User: The target is the galactitol-specific phosphotransferase enzyme IIB component from Hyphomicrobiales.

Target sequence: MAKQKTVLFACGTGVATSTAVNAAVTEAMKSRGLTFNAMQCKATEVPSLADNVDLIVSTTPISASVTVPVIKGLAFLTGIGKDKALDDIEAELRK

Starting binder: SLDRVLEKMSLEEVREFVSHAISEALEDYPEAFSEGDVRYARAILERIRASDDAEEARRLARIAIRFMRRVVENGLFKRLLQ

The predicted pose of the binder on its target:
């Protein structure tokens, strides 16, 4: 049985931004027939959690040492590059 | 929406948000932004950093984000016409 993928939503100082991005991505992926397990953290916590997740969506820069795919979450708040970010998330979830 | 997310941000969160939004837009769409566009966006960030009024900072953030969105959209439109 294939396990559902896990997406880590990371933010800088404010939890409200990762919560808003999580909600936007969850709704958009549901309309594309996809679901996932969601986790949220501060960006400083990402290195300790990265090995447990399949994809990171972050509103702030993430260390280059993190090898899990990282997608820029600010697009969901600004509208700049949102379509590409959604396509990239879908592609990762379908792998 | 942008407005709803901004209403929940502290002053420091607004500063961080706009700073990262500018950096990402310039990294991803460098050819869309003129030198004047970059100076304008960064001048708004400086005003946000100088403000001690969170509501003023949120208003300025909306201006910066909408400006950059328009610049990127115009740059994409020009590419389609080539």
């Amino acid at each position: 049985m294939a396990k559902q993928k896990t997406v880590l939503f990371a933010c800088g100082t404010g939890v409200a931004t990762s919560t808003a991005v999580n909600a936007a991505v969850t709704e958009a992926m549901k309309s594309r027939g996809l679901t996932f397990n969601a986790m949220q953290c501060k960006a400083t916590e990402v290195p300790s959690l990265a090995d447990n997740v399949d994809l990171i969506v972050s509103t702030t820069p993430i260390s280059a040492s993190v090898t899990v795919p990282v997608i820029k979450g600010l697009a969901f708040l600004t509208g700049i590059g949102k379509d590409k970010a959604l396509d990239d998330i879908e592609a990762e979830l379908r792998k | 929406s942008l407005d709803r997310v901004l209403e929940k941000m502290s002053l420091e969160e607004v500063r961080e948000f706009v700073s990262h939004a500018i950096s990402e837009a310039l990294e991803d769409y460098p050819e869309a932004f003129s030198e004047g566009d970059v100076r304008y966006a960064r001048a708004i960030l400086e005003r946000i950093r100088a403000s001690d009024d969170a509501e003023e900072a949120r208003r300025l953030a909306r201006i910066a984000i909408r400006f950059m969105r328009r610049v990127v959209e115009n740059g994409l439109f020009k590419r389609l016409l080539q």

Model: The structures and effects on binding discussed here are a model's predictions, plausible perhaps, but not measured.

User: The first design makes the substitution S19K in the binder's second helix, where the serine has no steady target contact. What happens?

Model: Predicted binding is essentially unchanged. The lysine finds no partner either, and although binder E13 stops packing against target G14, that seems to matter little. The starting binder remains the baseline.

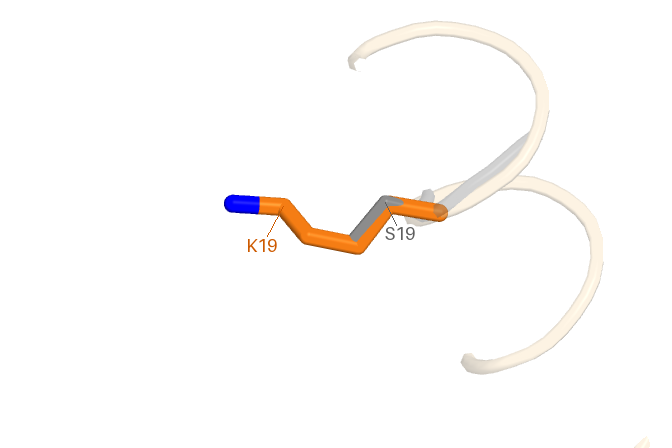
S19K has no target residue near enough to draw; in close-ups, old side chains are gray, new ones orange and target residues blue. Throughout, dashed lines are the polar contacts of just the one model drawn; a bond that most other predictions lack is treated as absent in the text.

User: What about A25V with I65V? A25, in helix 2, has no lasting contact, while I65, in helix 4, rests against target T78.

Model: The pair gives a predicted gain and becomes the baseline. V25 reaches target I80, V65 keeps the T78 contact, and binder V5 now meets target A20. Extra hydrophobic packing may explain this, but neither substitution can be credited alone.

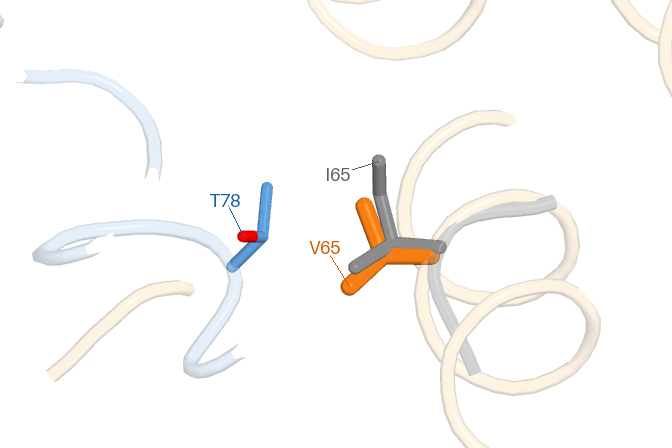
I65V beside target T78.

User: How do L2V and E13L fare? L2, in helix 1, grazes target L77, and E13, in helix 2, lies against target G14.

Model: They bring a large predicted loss. V2 still grazes L77 and L13 touches G14 and target T17, but binder V5 loses target A20. Leucine may be a poor match for the polar backbone of the G14 loop, though L2V could share the blame.

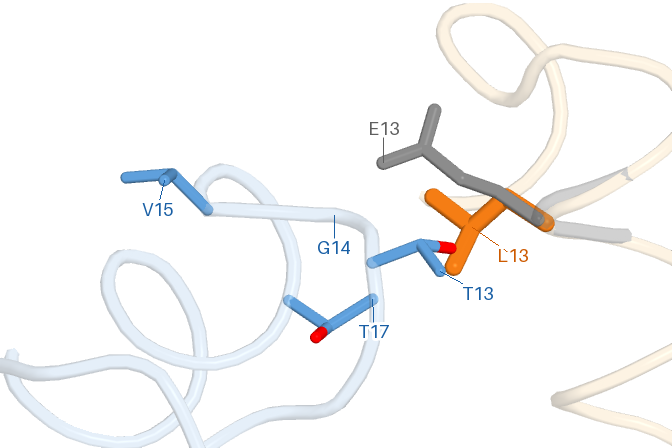
E13L with target T13, G14, V15 and T17.

User: And E24I? This helix 2 glutamate packs against target K72 and L74.

Model: That is a predicted loss. Isoleucine touches the same residues, so the contacts don't explain it. Perhaps it gives up a favorable charge near K72 without adding packing in return.

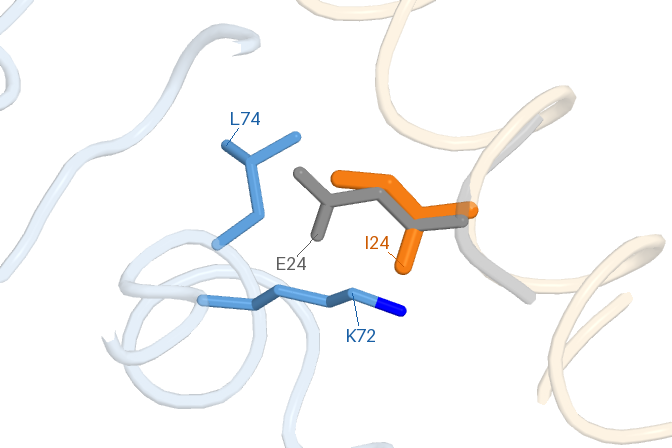
E24I next to target K72 and L74.

User: What do R42N and I48V do? Both sit in helix 3, without steady target contacts.

Model: The prediction hardly moves, so neither is kept. Both new residues stay off the interface. Binder E13 picks up hydrogen bonds to the backbone of target V15 and A16, with no evident benefit.

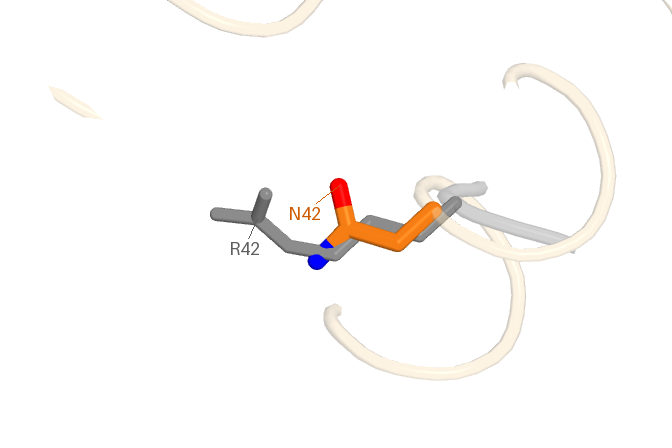
R42N, with no target residue close enough to show.

User: Suppose F17I is paired with V25F, both in helix 2. F17 lies against L74, L77 and T78 on a target helix, and V25 against target I80.

Model: The predicted loss is large. I17 touches target T17 and L74 but lets go of L77 and T78, while F25 contacts T78 and I80. Isoleucine may be too small to cover the helix, or F25 may crowd its site; the pairing leaves this open.

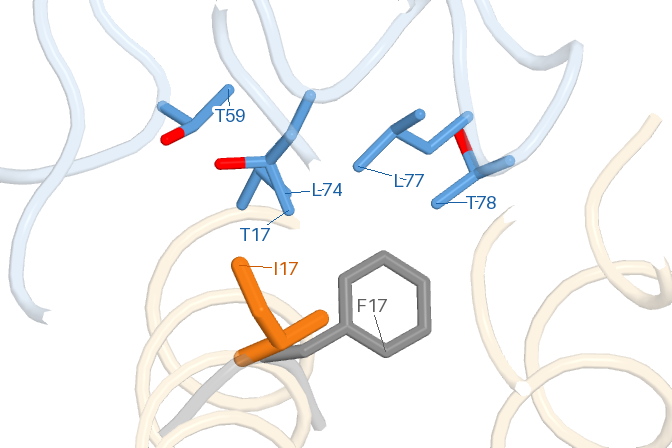
F17I among target T17, T59, L74, L77 and T78.

User: How about E24V, at the glutamate that rests on target K72 and L74?

Model: A predicted loss follows. Valine only brushes those residues. Binder K8 gains target A16, but binder V5, E13 and E16 lose their packing on target A20, G14 and G12, respectively. Like isoleucine, valine is short, uncharged and branched near the backbone, which may suit neither this site nor the helix.

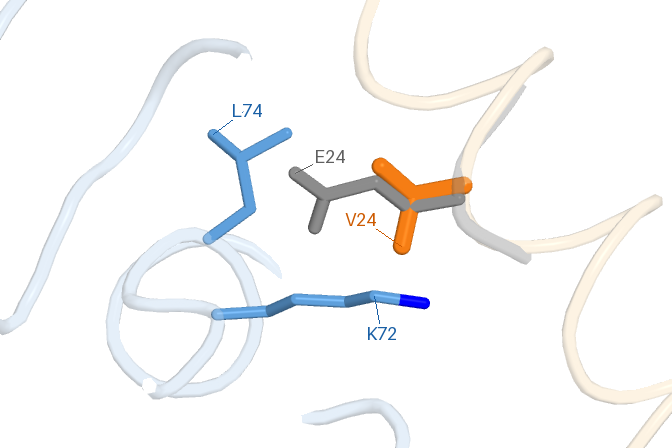
E24V alongside target K72 and L74.

User: What does H20Y do? This helix 2 histidine hydrogen-bonds to target T60 and packs against T60 and P61 in the same loop.

Model: It is neutral in the prediction and is not adopted. Tyrosine preserves both the hydrogen bond and the packing, suggesting that either ring with a polar group can serve here.

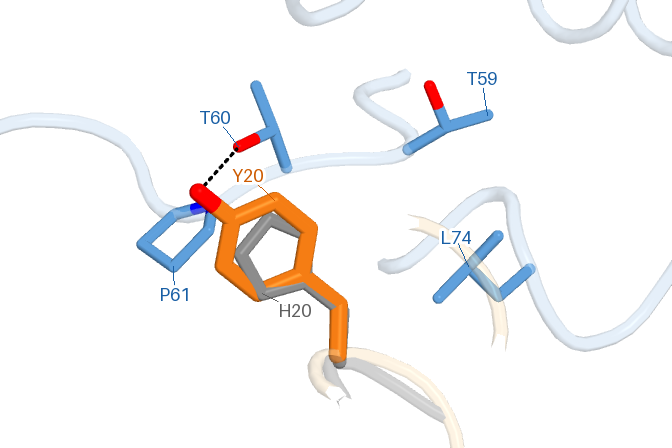
H20Y near target T59, T60, P61 and L74.

User: And E24W, replacing the glutamate that lies on target K72 and L74?

Model: Here there is a predicted gain, and W24 joins V25 and V65 in the baseline. Tryptophan keeps K72 and L74 and extends to target T59, T60 and P61. Its broad ring apparently spans a surface that isoleucine and valine cannot, more than making up for the missing charge.

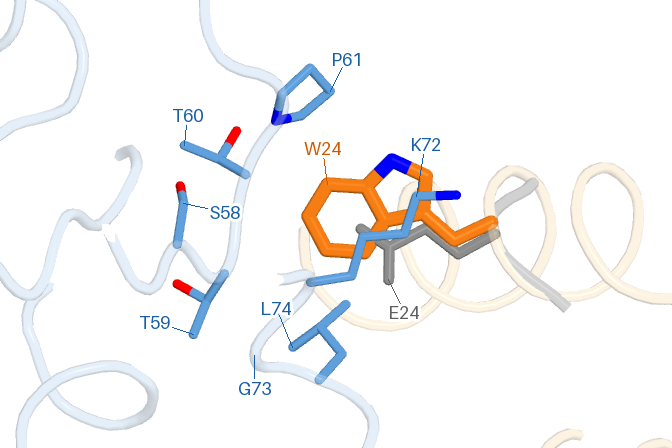
E24W with target S58, T59, T60, P61, K72, G73 and L74.

User: Does E12A matter? E12, in helix 2, only skims target T13.

Model: No real change is predicted, and the baseline stands. Alanine has no steady contact, so that light touch probably contributes little.

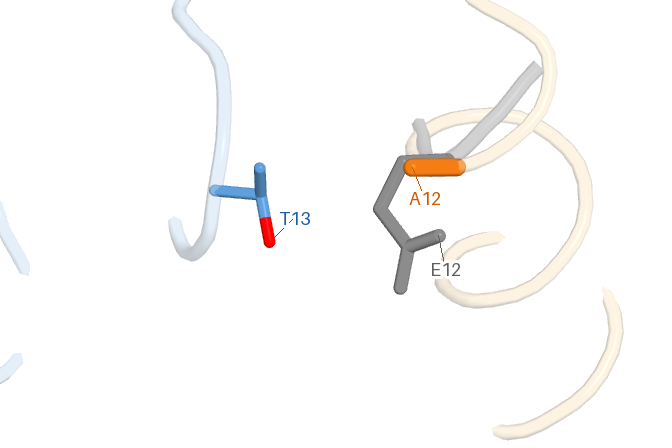
E12A beside target T13.

User: What about R15H, at a helix 2 arginine with no regular target partner?

Model: Predicted binding stays level, so R15 remains. Histidine also makes no lasting contact, which likely explains the indifference.

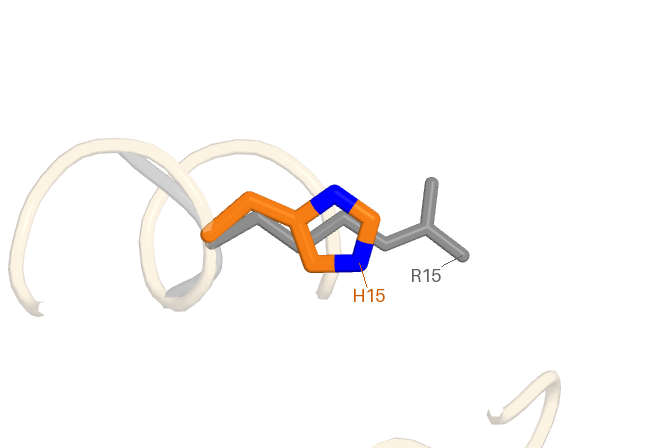
R15H, with no target residue within drawing range.

User: How does F17L with V72M turn out? F17 covers target L74, L77 and T78, and binder V72, in helix 4, touches target I80.

Model: The combination yields a predicted loss. L17 holds only L74, M72 still touches I80, and binder V5 loses target A20. As with F17I, reduced coverage of the target helix is a plausible cause, though the accompanying substitution may contribute.

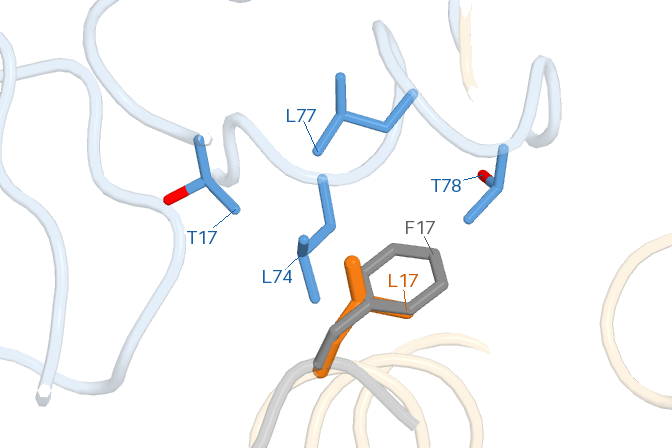
F17L with target T17, L74, L77 and T78.

User: And M9F with F17Y? M9, in a binder loop, packs against target T17, and F17 against target L74, L77 and T78.

Model: Together they produce a predicted loss. Both new residues keep those partners, and binder L2 settles against target L77, so the contacts offer no explanation. The tyrosine hydroxyl may sit badly on a mostly hydrophobic patch, or F9 may be too rigid for its spot.

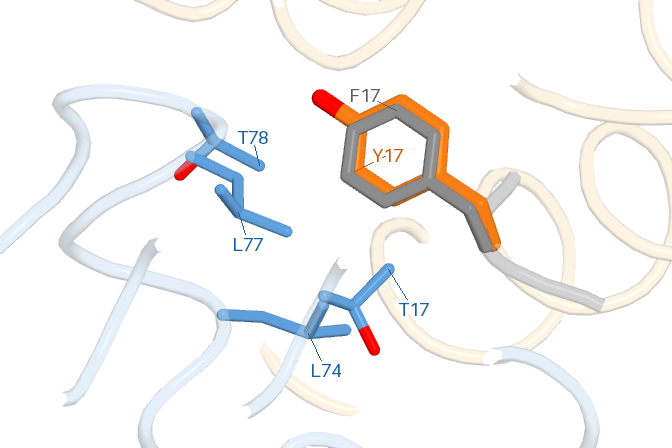
F17Y among target T17, L74, L77 and T78.

User: What happens with D28Q? This helix 2 aspartate forms a salt bridge with target K72.

Model: The result is a large predicted loss. Glutamine makes only glancing contact with target K72 and K84, and the salt bridge is gone. A neutral amide evidently cannot replace the negative charge here, even with binder E27 still available to the lysine.

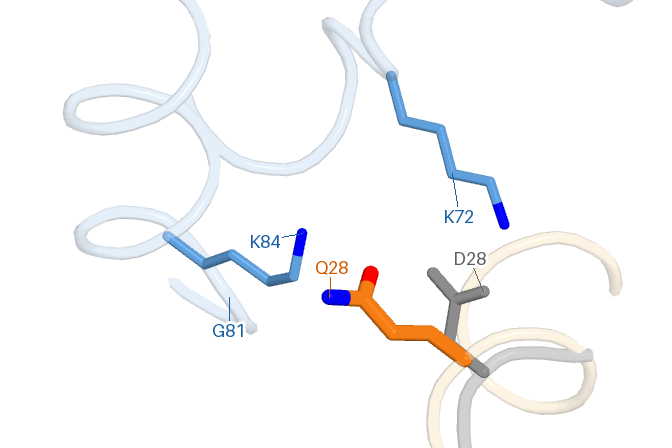
D28Q near target K72, G81 and K84.

User: How about K8R, in helix 1, where the lysine lightly touches target A16?

Model: The predicted effect is negligible, and K8 stays. Arginine keeps the positive charge and the same faint contact, so the target probably sees little difference.

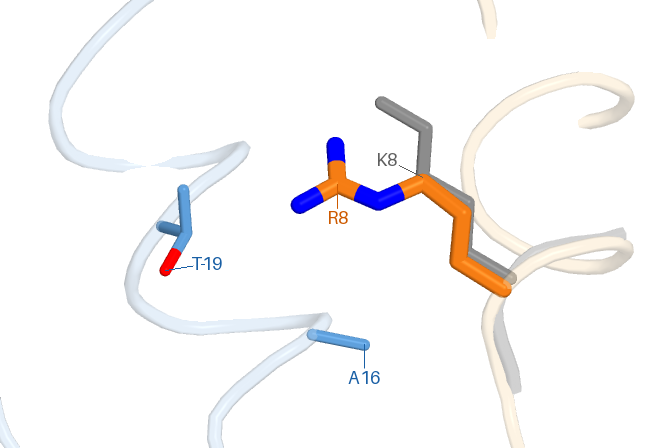
K8R with target A16 and T19.

User: And V25T, at the valine that packs against target I80?

Model: It comes out about even in the prediction, leaving V25 in place. Threonine has a similar shape and still meets I80, so a small side chain seems adequate even with a hydroxyl.

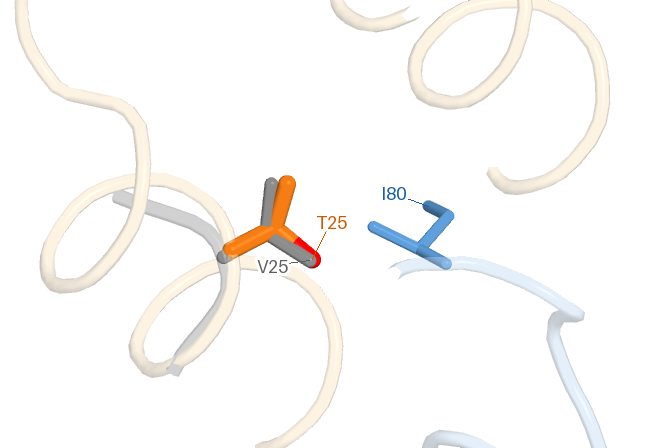
V25T beside target I80.

User: Which design is best overall?

Model: The one carrying E24W, A25V and I65V. It shows a large predicted gain over the starting binder, and its interface is modelled with confidence.

Final binder: SLDRVLEKMSLEEVREFVSHAISWVLEDYPEAFSEGDVRYARAILERIRASDDAEEARRLARIAVRFMRRVVENGLFKRLLQ

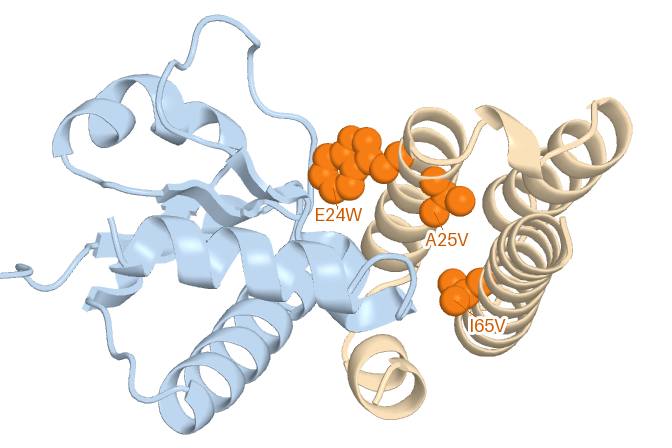
The whole final complex, with the target pale blue, the binder pale orange and side chains that differ from the start as orange spheres.

User: What does this target want from a binder?

Model: The predictions favor an interface carried mainly by binder helix 2. Position 24 does best with a broad aromatic ring joining the target's T59–P61 loop to its K72 and L74, and position 28 with a negative charge facing K72. Phenylalanine at 17 covers target L74, L77 and T78; every replacement is part of a predicted loss, though none is tested alone. Position 20 accepts histidine or tyrosine for hydrogen bonding to target T60, and position 25 accepts valine or threonine against target I80.

In the modelled complex, binder E13 and E16 hydrogen-bond in and around the target's G12–V15 loop, and binder E27 also pairs with target K72. Binder Y29, V65, R69 and V72 gather around target T78 and I80, although their individual importance is unresolved. Binder positions 8, 12, 15, 19, 42 and 48 appear tolerant of the substitutions tried.

The predictions argue against short branched residues at 24 and against removing the charge at 28. Less certainly, they also disfavor smaller side chains at 17, leucine at 13 and a bulky ring at 25.